Mutating a nanobody against Exosporium protein C

The target is Exosporium protein C from Chengkuizengella, or possibly one domain of it. The site is a surface made mostly of beta strands, where polar and charged side chains lie beside hydrophobic patches.

Target sequence: MKRVLFSQTADPPILLPLDGEEVTLLSLEVPECDKHKLFKIDVSFELNFSVRLEPVTLPFLVDLHYQLFDGSGDGRMELTPILKETVCGTAKVNPQVVDFESNTTPNLTIVAEGLVNQNLTLVANLNIVQGKVIFPLVRVRAMSVKIFP

Starting nanobody: AVQLQASGGGFVQPGGSLRLSCAASGFTVDDYSMGWFRQAPGKEREFVSAIRRGVDYTYYADSVKGRFTISRDNSKNTVYLQMNSLRAEDTATYYCARRGRNGFFPLSDPSAYDVWGQGTQVTVSS

Predicted structure:
């Protein structure tokens, strides 16, 4: 029999640290009796932020990093490599300071066989290479796990 | 149905004040960035102000900075534009709009807005 575990929340909103520190977006417990089975894991989340471009021609470059783990803390094991979504560009706005808004919905799907720990953990951090990032907010985030006998 | 209803326009003398309201139905205003635009006869629609989804971060056109204030009341599902120190050049039809386009766009770009209200007329004249 197939089983589905699901977690979705938008509350509380999470501000990603501007210094690039990792944040846990979502954690989902997996029953001990299911750990040896085959899993299809789907995750998604929405990232919204503003970028202020003061010099008209300077480029903006931000990398969103996210990763799925088996477990949390020191004993965690990678289920994915570090995944990356890049937001970049330049603005030709004369003569004003212009605020841009970025809204993206990163997602991933993986299949995993056997888990060592009791939870699945989605983490993210921002790598701000260039640009003034304002209020990088994650609200909606979801994980769906299908478990096969 | 998703709708925006702008109201609160009228006649006012230079130096006066008005407060516009934009009531939303069919969606939660805090889930979307919201904007005000205006259009005078024979002119292109121009950006006035925006407020970001989920945070009270605001952005203004240079022509209205310090005079206008955008705000959001989630309990009434409504966005406001407080207009102070009004001038003749503020005369226009004012539109509120919901930002719905994914990607990377200026807060001032009307093409990023997917729902538009009916306009409300603001006339500043002595």
């Amino acid at each position: 029999m197939k089983r589905v575990l699901f977690s979705q929340t938008a509350d509380p909103p999470i501000l990603l640290p501007l210094d690039g520190e990792e944040v846990t977006l979502l954690s989902l417990e997996v029953p001990e009796c299911d750990k040896h089975k085959l899993f299809k894991i789907d995750v998604s989340f929405e990232l919204n932020f503003s970028v202020r471009l003061e010099p008209v021609t300077l480029p903006f470059l931000v990398d969103l990093h996210y990763q799925l783990f088996d477990g949390s803390g020191d004993g965690r094991m990678e289920l994915t490599p570090i995944l990356k979504e890049t937001v970049c560009g330049t603005a030709k706005v004369n003569p004003q300071v212009v605020d841009f808004e970025s809204n993206t919905t990163p997602n991933l799907t993986i299949v995993a066989e056997g888990l060592v720990n009791q939870n699945l953990t989605l983490v993210a951090n921002l790598n701000i290479v260039q640009g003034k990032v304002i209020f990088p907010l994650v609200r909606v985030r979801a994980m769906s796990v299908k478990i096969f006998p | 149905a998703v709708q925006l209803q702008a109201s609160g326009g009228g006649f006012v003398q230079p130096g006066g004040s008005l407060r516009l309201s934009c009531a939303a139905s069919g969606f939660t205003v805090d889930d979307y960035s919201m904007g005000w635009f205006r259009q005078a006869p024979g002119k292109e629609r121009e950006f006035v102000s925006a407020i970001r989804r989920g945070v009270d971060y605001t952005y203004y056109a240079d022509s209205v900075k310090g005079r206008f204030t955008i705000s959001r009341d989630n309990s009434k599902n409504t966005v406001y534009l407080q207009m102070n120190s009004l001038r003749a050049e503020d005369t226009a039809t004012y539109y509120c709009a919901r930002r719905g386009r994914n990607g990377f766009f200026p807060l001032s770009d009307p093409s990023a807005y997917d729902v538009w209200g009916q306009g409300t007329q603001v006339t500043v004249s002595s």

All structures and outcomes described here are model predictions, not experimental measurements. Residues are numbered sequentially along each chain, not by an antibody scheme.

At the start, the nanobody's CDR3 pairs backbone to backbone with target D99, E101 and N103. CDR2 lies over target N48, S50 and F135, and CDR1 aspartates form salt bridges with target R139. Each trial mutates the template, meaning the best design so far, and is compared with it.

Trial 1, R101G in CDR3, is predicted to strengthen binding. The arginine has no stable partner, and the glycine only grazes target N103. Next door, however, binder N102 gains packing against target N103 and T104 and a hydrogen bond to T105. Glycine may let the loop settle closer to the strand. R101G enters the template.

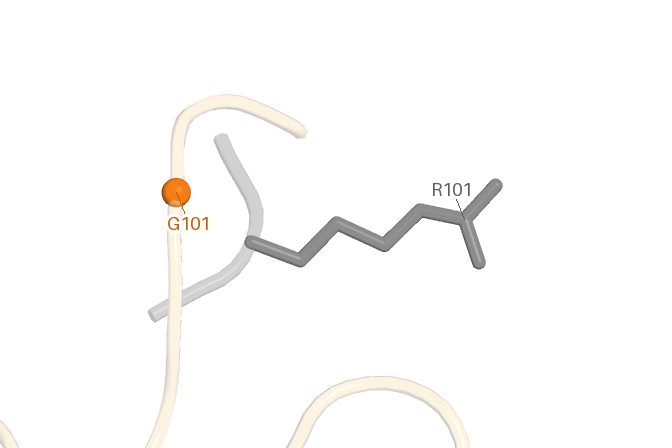
R101G, with no target residue near enough to draw; close-ups show the old side chain in gray, the new in orange and target residues in blue. Dashes in these pictures mark polar contacts in a single prediction; the text follows the consensus of the predictions, so the two can differ.

In trial 2, R52L in CDR2 ranks far worse. The arginine hydrogen-bonds to the backbone of target N48, I134 and F135 and to the side chains of N48 and S50. Leucine's side chain can form no such bonds, which probably explains why the model finds no reliable placement for this mutant.

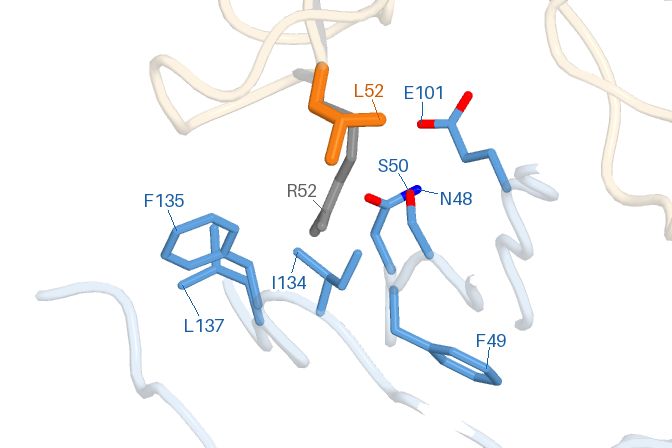
R52L beside target N48, S50, I134 and F135.

Trial 3, R52F, is predicted to weaken binding greatly. A ring could in principle pack against target F49 and F135, as the arginine does, but it cannot replace the hydrogen bonds. The modelled complex is again uncertain, and the arginine stays.

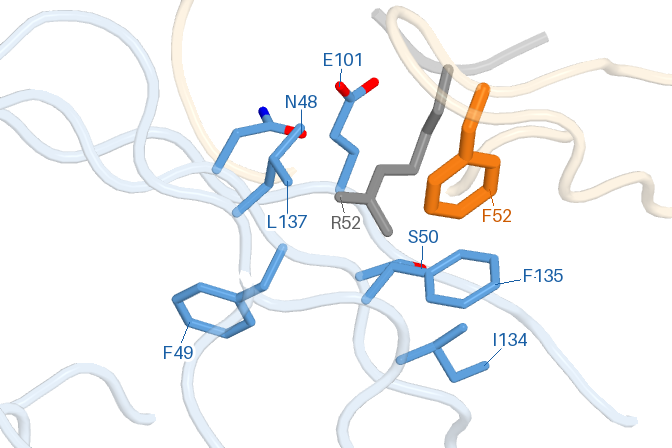
R52F with target N48, F49, S50 and F135.

Trial 4 makes N102F in CDR3, which ranks worse. The asparagine hydrogen-bonds to target N103 and T105, whereas phenylalanine finds no lasting contact. Binder R53 also loses a salt bridge to target E101. This polar spot seems a poor home for a large hydrophobic ring.

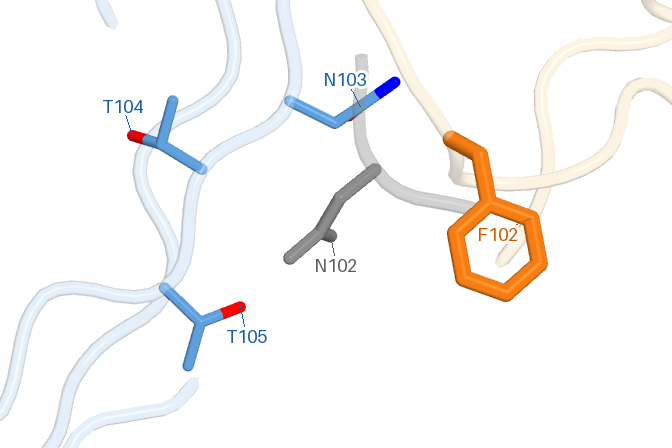
N102F near target N103, T104 and T105.

With Y59H in CDR2, trial 5 is predicted to weaken binding. Tyrosine rests against target D99, which the smaller histidine hardly reaches, and the bridge from binder R53 to target E101 disappears here too. Shorter reach is a plausible cause.

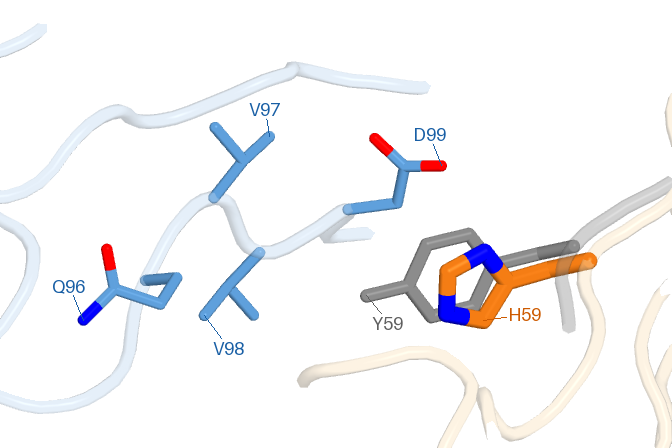
Y59H alongside target Q96, V97, V98 and D99.

Trial 6, G54Y in CDR2, ranks better. Glycine only skims target L137 and R139, while tyrosine lies against E46, N48 and R139 and hydrogen-bonds to E46. Binder D30 gives up its salt bridge and hydrogen bond to target R139, and binder R52 its bond to the backbone of target N48. Filling the space with a ring that has a polar tip apparently outweighs these losses. G54Y is carried forward.

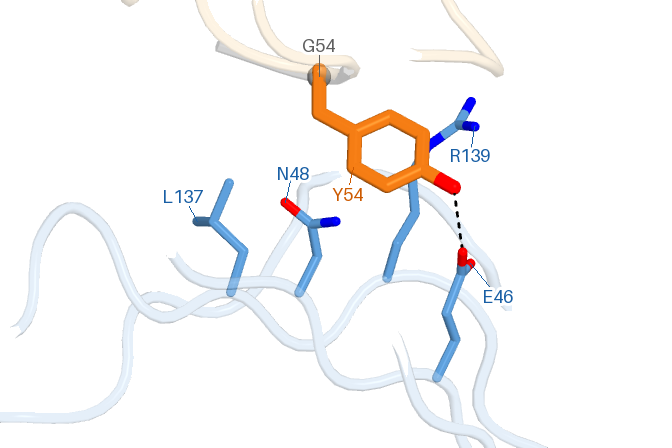
G54Y among target E46, N48, L137 and R139.

In trial 7, R99L in CDR3 is predicted to strengthen binding. Leucine keeps the arginine's packing against target E101 but forfeits the salt bridge. Binder R52 regains its bond to the backbone of target N48 and binder Y54 reaches target L137, although binder Y57 and Y59 lose hydrogen bonds. Burying a charge costs interactions with water, so the bridge may have been worth less than it looked. R99L joins the template.

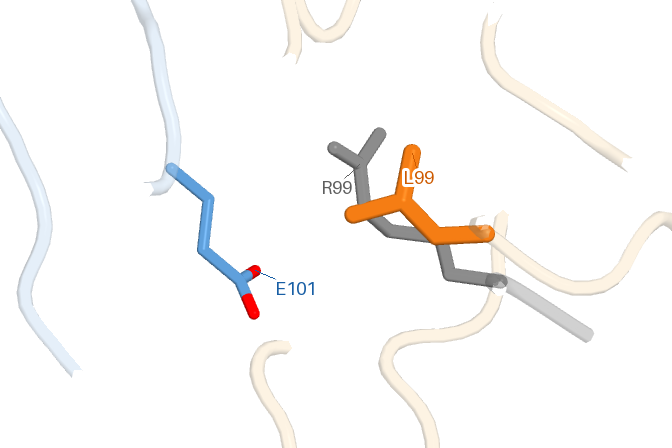
R99L next to target E101.

Trial 8, F104Q in CDR3, ranks about the same. Phenylalanine sits against target F60, G89, F100 and S102. Glutamine keeps the F60 contact, touches V87 and hydrogen-bonds to S102, perhaps offsetting the lost aromatic packing. The template keeps phenylalanine.

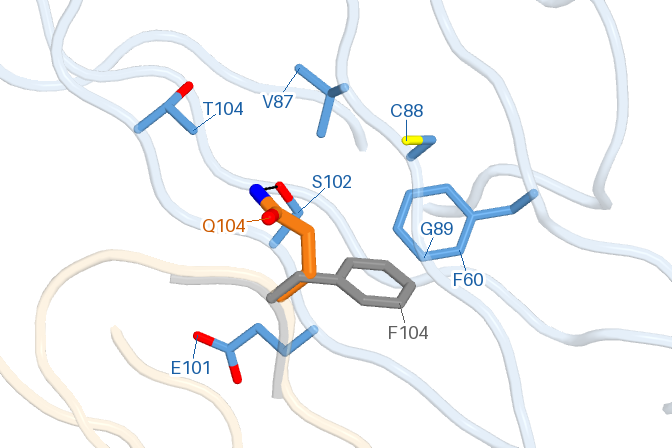
F104Q with target F60, V87, G89 and S102.

N102S, in trial 9, leaves predicted binding essentially unchanged. Asparagine's hydrogen bonds to target N103 and T105 give way to a serine bond with the N103 backbone. Taken with N102F, this suggests that being small and polar matters more here than the exact bonding pattern. Asparagine is retained.

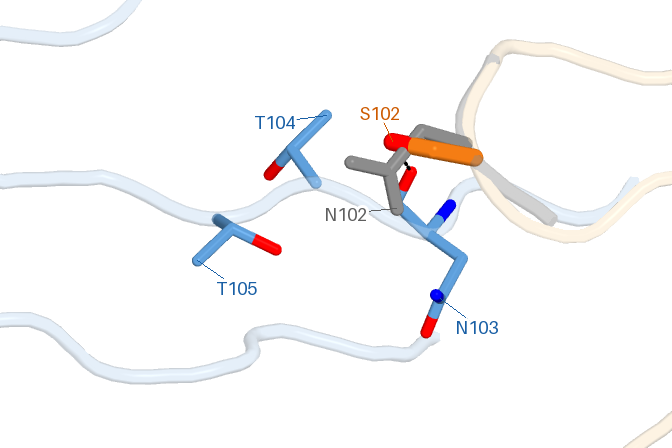
N102S near target N103, T104 and T105.

Trial 10 repeats R52F on the updated template, and it ranks far worse. Without the arginine's bonds to target N48, S50, I134 and F135, no dependable binding arrangement emerges. Binder Y54 and L99 evidently do not compensate.

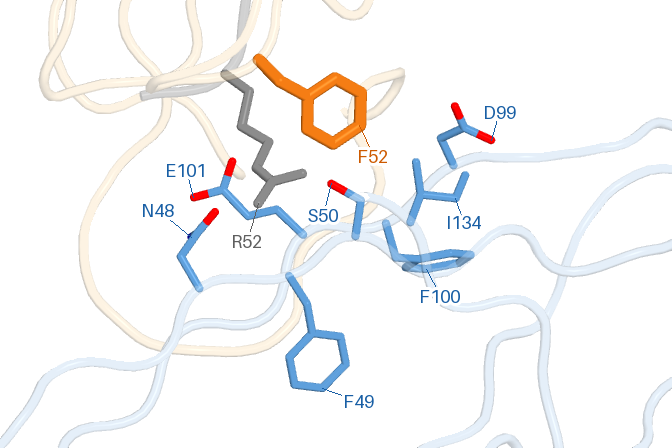
R52F beside target N48, F49, S50, E101 and I134.

Trial 11, R52N, is predicted to weaken binding. Asparagine hydrogen-bonds to target S50 and E101, but the arginine's bonds to the target backbone are gone, as is its packing against F49 and F135. A polar side chain seems to preserve part of the role, though this one is probably too short for the rest.

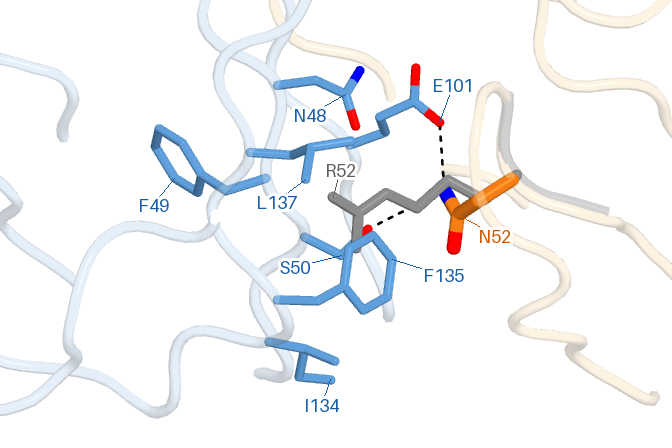
R52N with target S50, E101, I134 and F135.

In trial 12, R52L on this template ranks far worse. Of the arginine's partners, leucine touches only target S50. Salt bridges return between binder D30 and target R139 and between binder R53 and target E46, while CDR3 loses contacts with target E101 and N103. The gains elsewhere appear to be no substitute for the arginine's network.

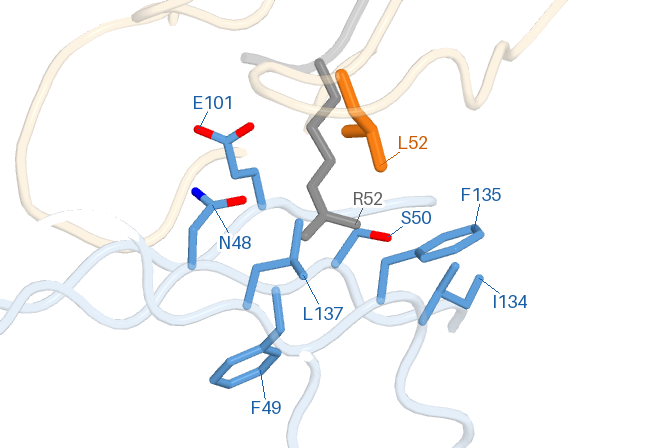
R52L among target N48, S50, I134 and F135.

Trial 13 brings R52V, predicted to weaken binding sharply. The short, branched valine merely brushes target N48, S50 and E101, and binder G101 loses its backbone hydrogen bond to target N103. Hydrophobic residues of different sizes all fare badly here, which points to a need for hydrogen-bond donors on a long side chain.

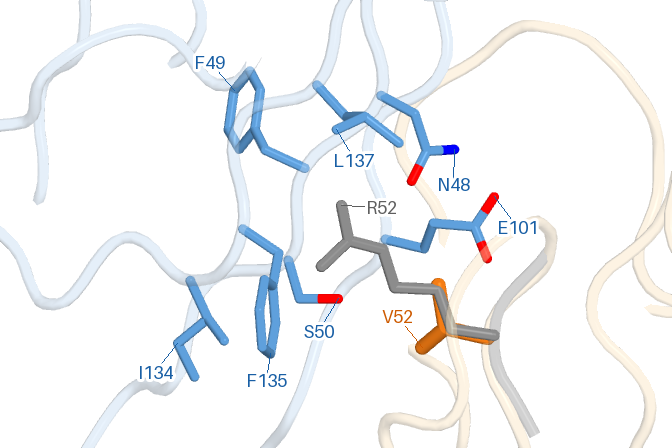
R52V near target N48, S50 and E101.

Trial 14, Y59K, ranks worse. In this template the tyrosine hydrogen-bonds to target S50 and lies against S50 and D99. Lysine forms a salt bridge with target D99, but loses S50 and brings its positive charge near the target's own R52. Repulsion may add to the cost, and the histidine result likewise suggests that tyrosine's size and shape suit this spot.

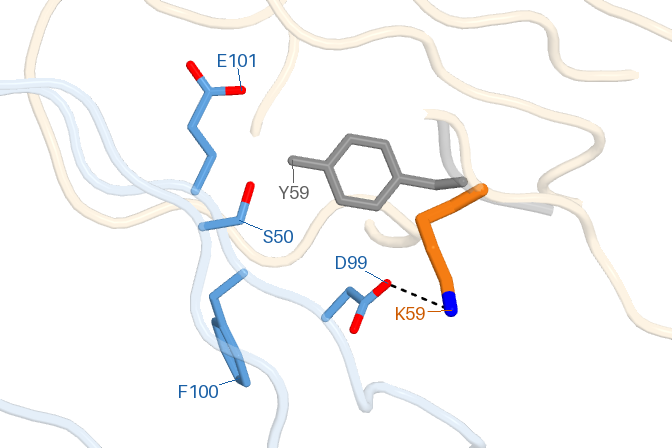
Y59K beside target S50, D99, F100 and E101.

In trial 15, G103R in CDR3 is predicted to weaken binding greatly. Arginine keeps glycine's backbone pairing with target N103 and adds a salt bridge to target E85 and a hydrogen bond to the T86 backbone. Meanwhile, binder R52, Y54 and Y57 each lose some packing. The added bulk may shift the nanobody, but the contacts alone do not explain so large a drop.

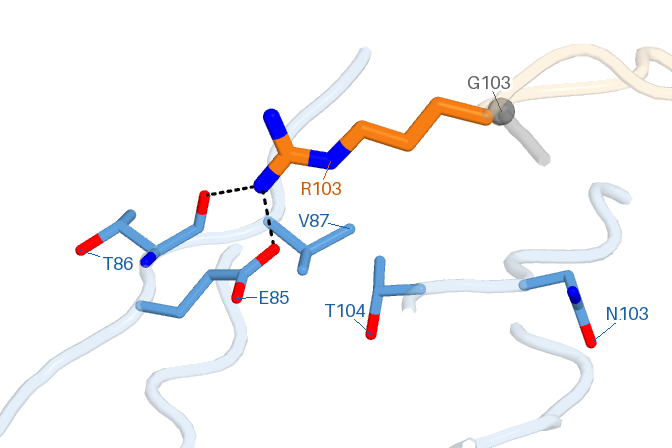
G103R with target E85, T86, V87 and N103.

The best design overall is R101G+G54Y+R99L. It ranks far better than the starting nanobody, and its interface is predicted with confidence.

Final sequence: AVQLQASGGGFVQPGGSLRLSCAASGFTVDDYSMGWFRQAPGKEREFVSAIRRYVDYTYYADSVKGRFTISRDNSKNTVYLQMNSLRAEDTATYYCARLGGNGFFPLSDPSAYDVWGQGTQVTVSS

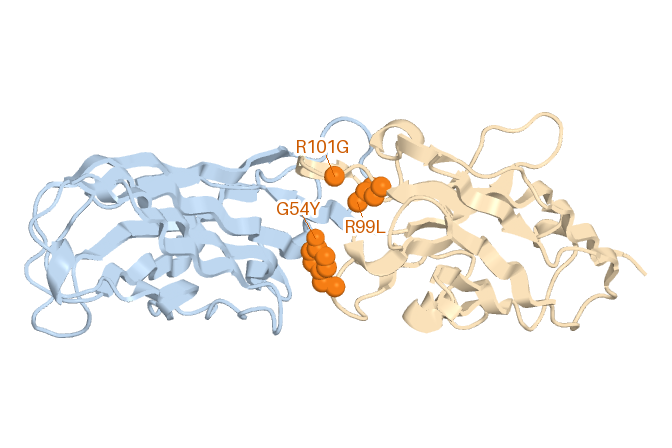
The whole final complex, with the target pale blue, the binder pale orange and the side chains that differ from the start as orange spheres.

Against this target, the predictions favor a binder whose G103, F105 and L107 pair their backbones with the target strand from D99 to N103, and whose arginine at 52 reaches the backbone of target N48, I134 and F135. Around that core they favor tyrosine at binder position 54, over target E46 and R139, and tyrosine at 59, against target S50 and D99. In CDR3, leucine at 99 and glycine at 101 are preferred to arginine, position 102 suits a small polar residue such as asparagine or serine, and 104 accepts phenylalanine or glutamine.

The predictions argue against replacing binder R52, especially with a hydrophobic residue, and against histidine or lysine at 59, phenylalanine at 102 and arginine at 103. They also caution against choosing a mutation for its salt bridge alone, since a design can gain one and rank worse, or lose one and rank better.